# Mutating a minibinder against a bacterial DUF2442 protein

Let's begin on the surface that our binder covers. The target is a bacterial DUF2442 domain-containing protein, and the patch is made mostly of strands and loops, with two neighbouring leucines, a glycine-rich turn and an acidic stretch just beyond it.

Here is the target: MNTDIKTIKALPDFKLQVELADGSRGVFDLRPHLGHPGMAALTDPAYFSRVTVLLGAATWPGGEDIAPETLAAQLQSLQVA

And here is the starting minibinder, 86 residues long: MSAEDREEILRALEIIIRLAEKIRRQRARRARPPGPEPARRAAARERWARETYERFYRRLRGKFGLSEEELESFTREAREEMRREQ

In silico complex, binder last:
């Protein structure tokens, strides 16, 4: 499965709406990861919203990123909602 | 190589260059013996920056298959662009 991200959008409550290159869609919850030393800036909602796709990964301007396998493994299907 | 690919390479290199500069500054500042708690926090920030630098570098090389010469050329170009933006 190709875990490269095609599109990404910040949602409320530190969630990301994600479409992968293979067409899979889902929501990733970042809250469990915000305690990590490298993620402190992401607790600011305005900064959190500045996520983009770079090299197939969710990336913030300061170099914060999410490991592709972590995001793919924890992606919650939108269909369940 | 497309213009879109070149832009993505240069954007990724900007992040890599800034992380490398952060690591260098953190090491220089932490050469003296601080107290244990500030030393641990500084080490954690440096470790994060190094790991992030390595992830970006690996992704960049993996996606575009750049030779050392190509990488050096794009790095020079990225540094030049960063100077113009200041």
């Amino acid at each position: 499965m190709n875990t490269d991200i095609k599109t990404i959008k910040a949602l409320p409550d530190f969630k990301l709406q994600v479409e992968l290159a293979d067409g899979s869609r889902g929501v990733f919850d970042l809250r469990p990861h915000l305690g990590h030393p490298g993620m402190a800036a992401l607790t600011d909602p305005a900064y959190f919203s500045r996520v983009t796709v770079l090299l197939g990964a969710a990336t913030w301007p300061g170099g914060e990123d999410i490991a592709p396998e972590t995001l793919a493994a924890q992606l919650q299907s939108l269909q369940v909602a | 190589m497309s213009a879109e690919d070149r832009e993505e390479i240069l954007r990724a290199l900007e992040i890599i260059i800034r992380l490398a500069e952060k690591i260098r500054r953190q090491r220089a500042r932490r050469a003296r013996p601080p107290g244990p708690e500030p030393a641990r926090r500084a080490a954690a920030r440096e470790r994060w920056a190094r790991e992030t630098y390595e992830r970006f570098y690996r992704r960049l090389r993996g996606k575009f298959g750049l030779s050392e010469e190509e990488l050096e050329s794009f790095t020079r170009e990225a540094r030049e662009e960063m100077r113009r933006e200041q």

The binder's first helix brings Glu8, Arg11 and Ala12 to the region around target Leu54 and Leu55. Its second helix lays Trp48 and Phe56 on the surface and points Arg55 and Arg59 at target Asp65.

Every structure here is computed rather than measured, and so is every verdict on whether a mutation helps binding, hurts it or leaves it alone. Each candidate is made from the best design so far and compared with it.

## R59V

Our first candidate, R59V, is predicted to bind worse. The binder's Arg59 rests against target Leu55 and forms a salt bridge with target Asp65. With valine there, no reliable bound arrangement emerges, so we can only infer that a short, uncharged side chain fails to do those jobs. We keep the starting design.

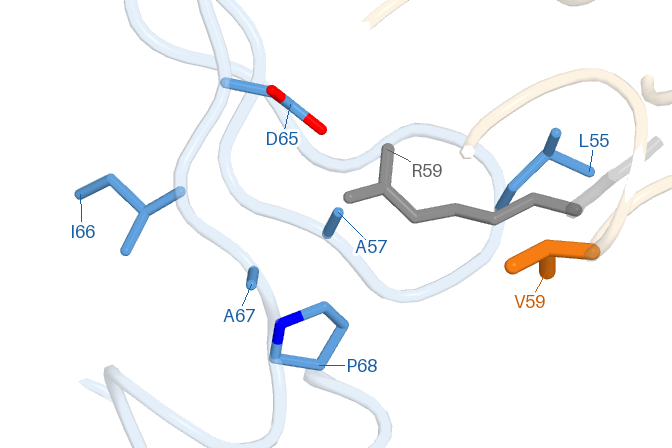
R59V, with the old side chain in gray, the new one in orange and target residues, including Leu55 and Asp65, in blue. Dashes in these pictures mark polar contacts in a single prediction; the description keeps to bonds found in a majority of the models.

## R55Q

One helical turn earlier we have R55Q, and computed binding goes down sharply. Binder Arg55 also makes a salt bridge to target Asp65. Glutamine can form hydrogen bonds but has no charge, which may be why this candidate cannot be placed on the target with confidence. Arginine stays.

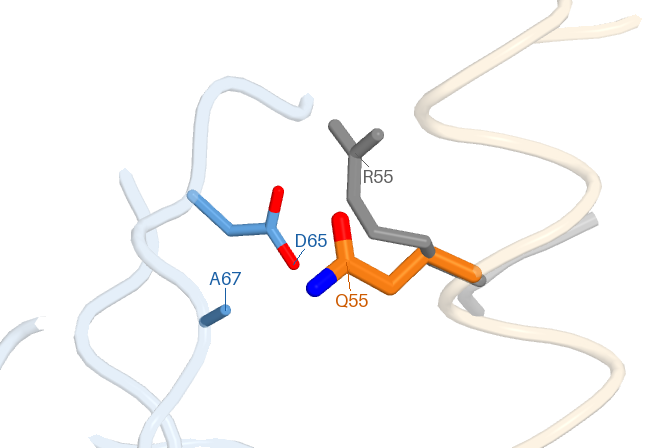
R55Q beside target Asp65 and Ala67.

## L19K and R59V

Pairing L19K with R59V is predicted to be very damaging. Binder Leu19, on the first helix, only grazes target Gly62, while Arg59 meets target Leu55 and Asp65. The mutant gives no trustworthy complex to inspect. Since R59V alone costs less, the lysine probably adds a penalty, at least in this pairing. We take neither.

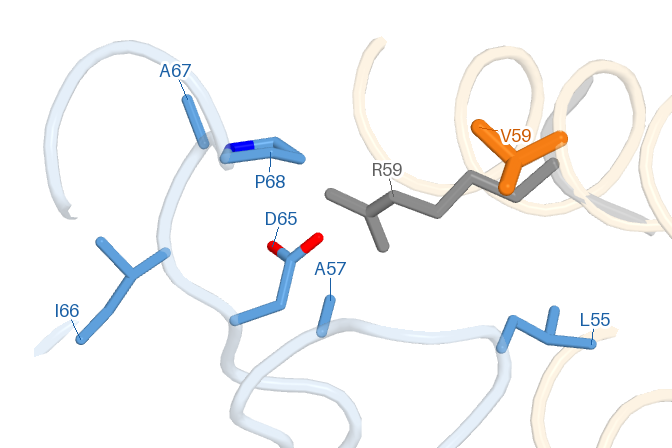
R59V near target Leu55 and Asp65, with the candidate laid onto the earlier design's pose.

## P33A

Now P33A, in a binder loop, which is predicted to be beneficial. Neither proline nor alanine keeps a steady hold on the target, so the contacts don't explain the gain. Proline restricts the backbone, and releasing it might let the helices settle differently, but that is a guess. Ala33 is carried forward.

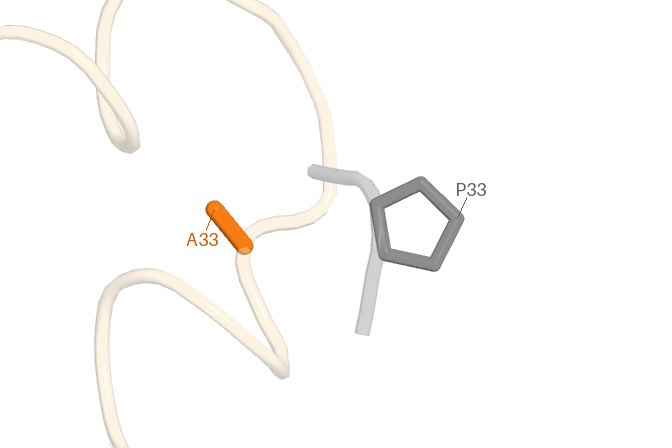
P33A, with the old binder laid onto the new pose and no target residue near enough to draw.

## F56H

With F56H, on the second helix, computed binding goes up a great deal. The phenylalanine lies against target Leu54, Thr59 and Asp65. Histidine stays against Asp65 and adds a hydrogen bond to the backbone of target Gly63. Glycine leaves its backbone accessible, so a ring that can hydrogen-bond plausibly suits this turn better than a purely nonpolar one.

Notice that the effect spreads. Binder Trp48 gives up contact with target Gly63 and bonds to the backbone of target Pro37, while binder Arg59 and Phe64 reach target Ala57 and Leu55, respectively. This becomes the best design so far.

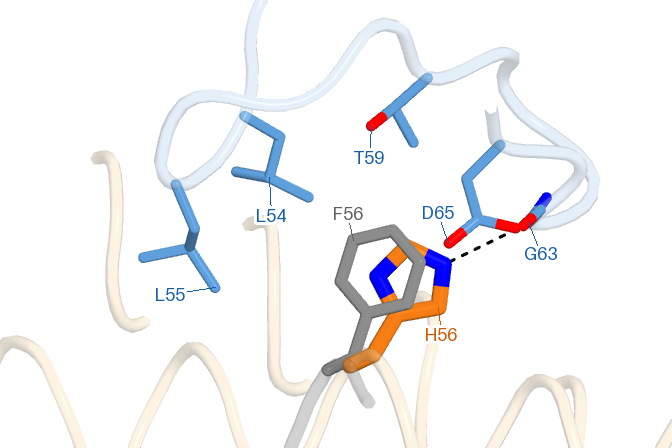
F56H among target Leu54, Thr59, Gly63 and Asp65.

## E8W and R11L

On the first helix, E8W with R11L gives a poorer predicted binder. Binder Glu8 lies against target Leu55 and hydrogen-bonds to its backbone, whereas tryptophan rests on target Leu54. Binder Arg11 bonds to target Thr52 and leans on Leu54, which the new leucine hardly reaches. Binder Ala12 also slips off Leu54, although binder Leu19 gains target Gly63. Lost hydrogen bonding may matter, but we can't divide the blame, and both mutations are dropped.

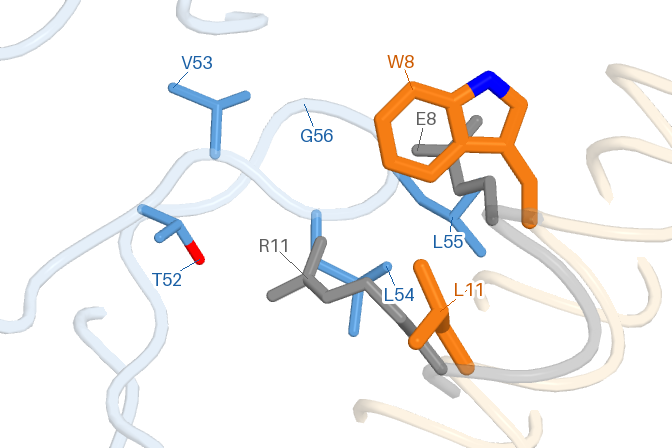
E8W and R11L beside target Thr52, Leu54 and Leu55.

## R11H and A12V

Together, R11H and A12V are predicted to be strongly deleterious. Histidine keeps the arginine's contact with target Leu54 but loses its hydrogen bond to target Thr52. Valine touches target Leu54 and Leu55, just as alanine does. It is bulkier and less comfortable in a helix, which could contribute, though neither mutation is tested alone. We set both aside.

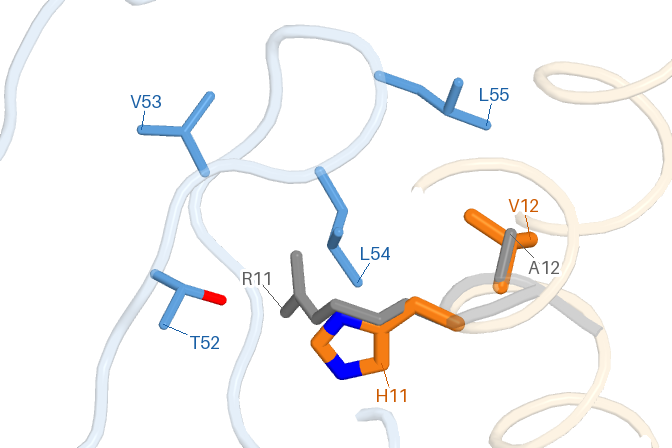
R11H and A12V near target Thr52, Leu54 and Leu55.

## R18L and R45L

The next candidate has a mutation on each helix, R18L and R45L, and it is predicted to bind better. Neither arginine has a lasting contact with the target. Now binder Leu18 sits against target Gly62, and binder Leu45 against target Pro37, whose ring is a natural partner for a nonpolar side chain. Binder Lys22 also gains a hydrogen bond to the Gly62 backbone. The broader footprint probably explains the gain, and the credit belongs to the pair. Both join the best design so far.

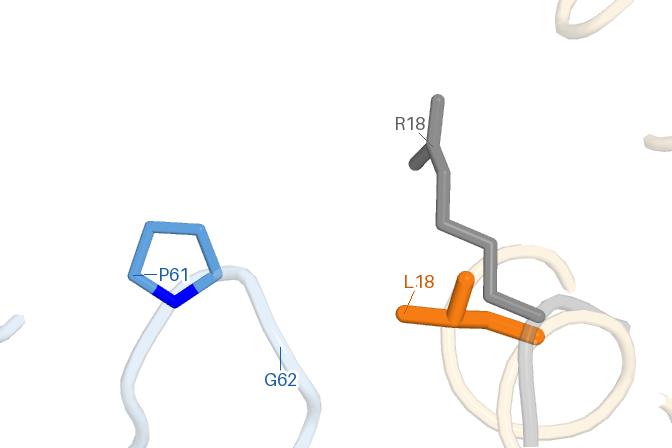
R18L next to target Pro61 and Gly62.

## K63E

Computed binding goes down steeply with K63E. Binder Lys63, late in the second helix, lies against target Leu55, and the glutamate version has no dependable placement. Lysine's long hydrocarbon stem may cover a leucine better, and a negative charge may be unwelcome near an acidic patch. We can't separate those ideas, and we keep lysine.

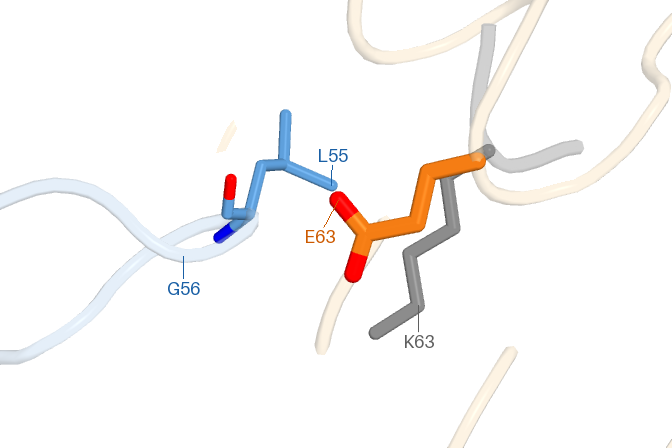
K63E by target Leu55 and Gly56, with the candidate laid onto the earlier design's pose.

## R59H

R59H makes a much poorer predicted binder. Histidine touches target Leu55 and Pro68, but it lacks the arginine's contact with target Ala57 and its salt bridge to Asp65. Farther off, binder Leu18 and Lys22 let go of target Gly62, and binder Trp48 loses its hydrogen bond. New contacts from binder Ala12 and Ile15 don't compensate. A shorter, mostly neutral side chain seems to change how the whole binder sits, so Arg59 remains.

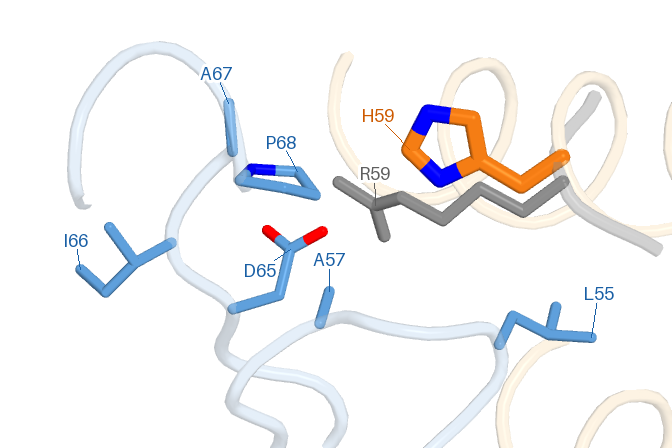
R59H with target Leu55, Ala57, Asp65 and Pro68.

## E8F

Back on the first helix, E8F is predicted to be highly damaging. The glutamate's hydrogen bond to the backbone of target Leu55 disappears, and the ring only brushes Leu54 and Leu55. Binder Ala12, Leu18 and His56 lose contacts too, although binder Leu60 reaches Leu55 and binder Lys63 pairs with target Asp4. Both aromatic replacements at position 8 remove the same backbone bond, which suggests that it matters even beside a pair of leucines. We keep Glu8.

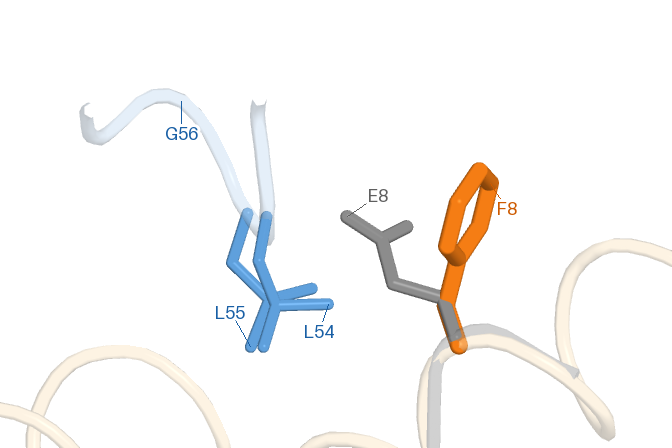
E8F alongside target Leu54, Leu55 and Gly56.

## R55E

Reverse a charge with R55E, and the candidate is predicted to bind far worse. The salt bridge to target Asp65 gives way to a glancing contact between acidic side chains, which presumably repel. Binder Lys22 also loses its bond to target Gly62, and binder His56 comes away from target Thr59. The mutation is discarded.

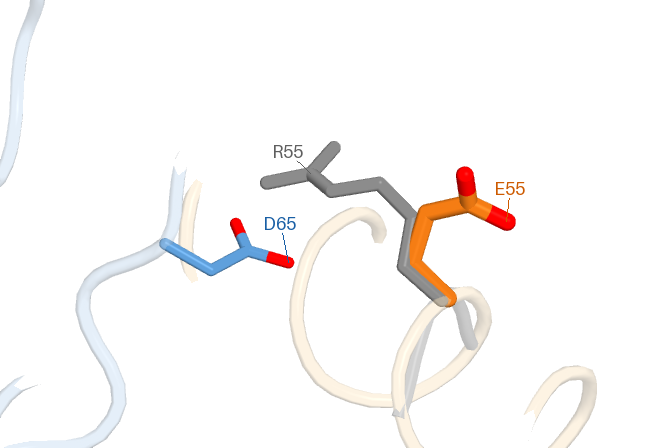
R55E and target Asp65.

## I23G

I23G, on the first helix, is predicted to be neutral. Neither residue engages the target consistently, which may be why removing the side chain matters so little. Binder Ala12 and Leu19 pick up contacts with target Leu55 and Gly63, respectively, without a net benefit. The best design so far keeps Ile23.

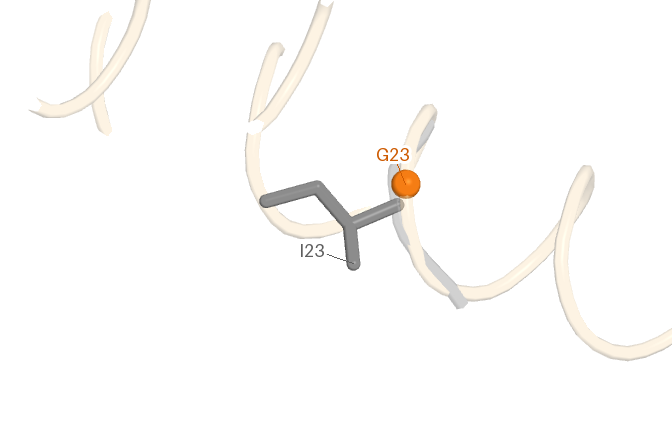
I23G, with no target residue close enough to show.

## R11N

R11N is predicted to be tolerated, with essentially no change. Asparagine loses the arginine's hydrogen bond to target Thr52 and only skims target Leu54, while binder Ala12 gains target Leu55. So a hydrogen bond visible in a model can be dispensable. That casts more suspicion on E8W and A12V in the earlier pairs, though leucine and histidine need not behave like asparagine. With nothing gained, Arg11 stays.

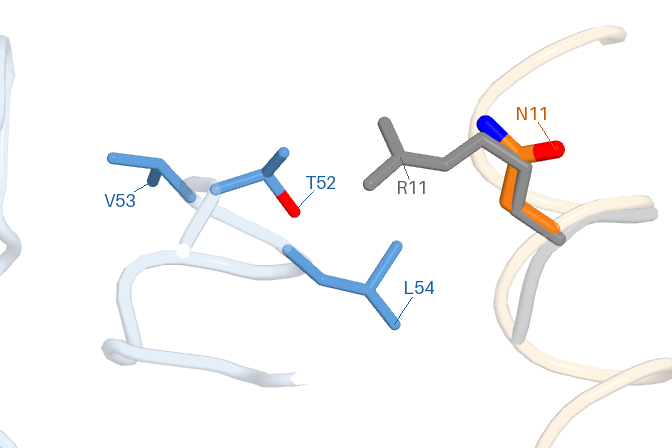
R11N near target Thr52, Val53 and Leu54.

## E7R

Another charge reversal, E7R, leaves computed binding about where it is. This first-helix position makes no persistent contact with the target as either glutamate or arginine. Apparently, extra positive charge does little without a partner. We stay with Glu7.

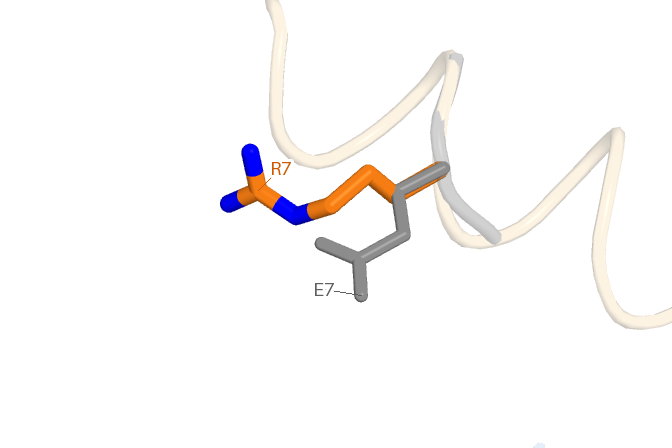
E7R, with no target residue within drawing range.

## R59K

The candidate with R59K is predicted to bind worse. Lysine preserves the salt bridge to target Asp65 and the contact with target Leu55, but misses target Ala57. Binder Leu18, His56 and Phe64 lose contacts as well, while binder Ile15 gains target Gly63. Charge seems to be only part of the job, with arginine's length and broad, flat tip probably supplying the rest. We retain arginine.

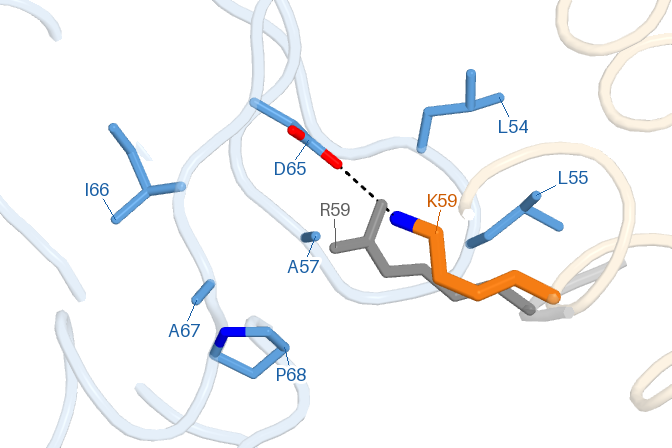
R59K amid target Leu55, Ala57 and Asp65.

## A44S and R55K

Combining A44S and R55K, both on the second helix, is predicted to be severely deleterious. Alanine sits against target Pro37, which the more polar serine scarcely meets. Lysine keeps the arginine's salt bridge to target Asp65. These modest changes don't account for so large a drop, and we can't assign it to either mutation. Neither is kept.

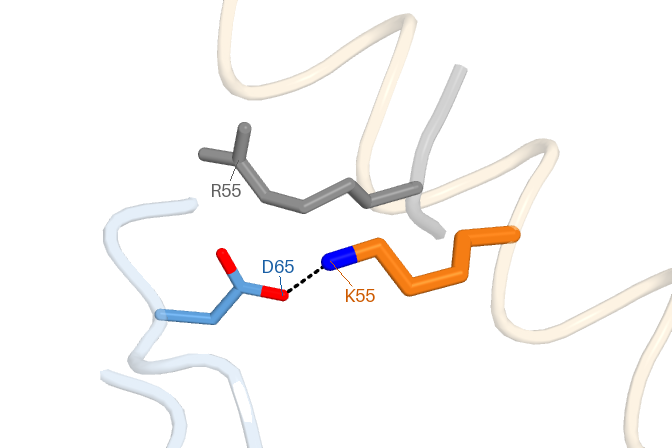
R55K beside target Asp65.

## The design with R18L, P33A, R45L and F56H

So the overall best design carries R18L, P33A, R45L and F56H. It is predicted to bind far better than the starting design, and its interface is modelled with confidence.

Here is its sequence: MSAEDREEILRALEIIILLAEKIRRQRARRARAPGPEPARRAAALERWARETYERHYRRLRGKFGLSEEELESFTREAREEMRREQ

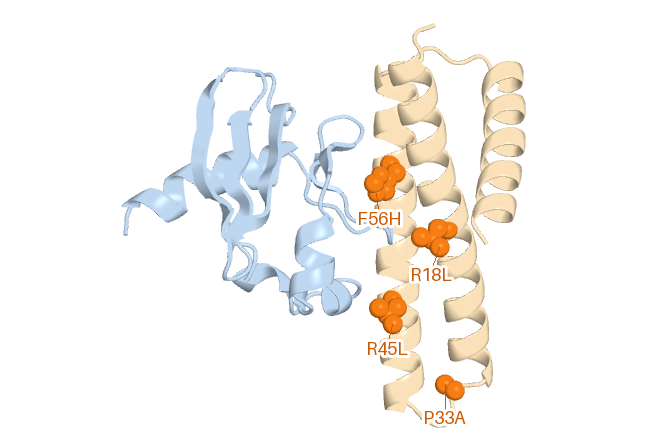
The whole final complex, with the target in pale blue, the binder in pale orange and the side chains that differ from the start as orange spheres.

What, then, does this target want from a binder? Facing target Asp65, the predictions favor arginines at binder positions 55 and 59. Every candidate that replaces either one fares worse, and at 59 even lysine alone falls short. At binder position 56 they strongly favor histidine over phenylalanine, probably because it can bond to the backbone of the glycine-rich turn.

Around target Leu55, they favor binder Glu8 with its backbone hydrogen bond, the long Lys63 and, less certainly, a small residue at 12. Toward target Gly62 and Pro37, they favor binder Leu18 and Leu45 as a pair, with binder Lys22, Ala44 and Trp48 making contacts alongside. Alanine is preferred to proline at binder position 33, for reasons we can't see, and positions 7, 11 and 23 each tolerate a substitution.

Finally, the predictions argue against an aromatic ring at binder position 8, a negative charge at 55 or 63, and any shortening or neutralizing of the arginines that face target Asp65.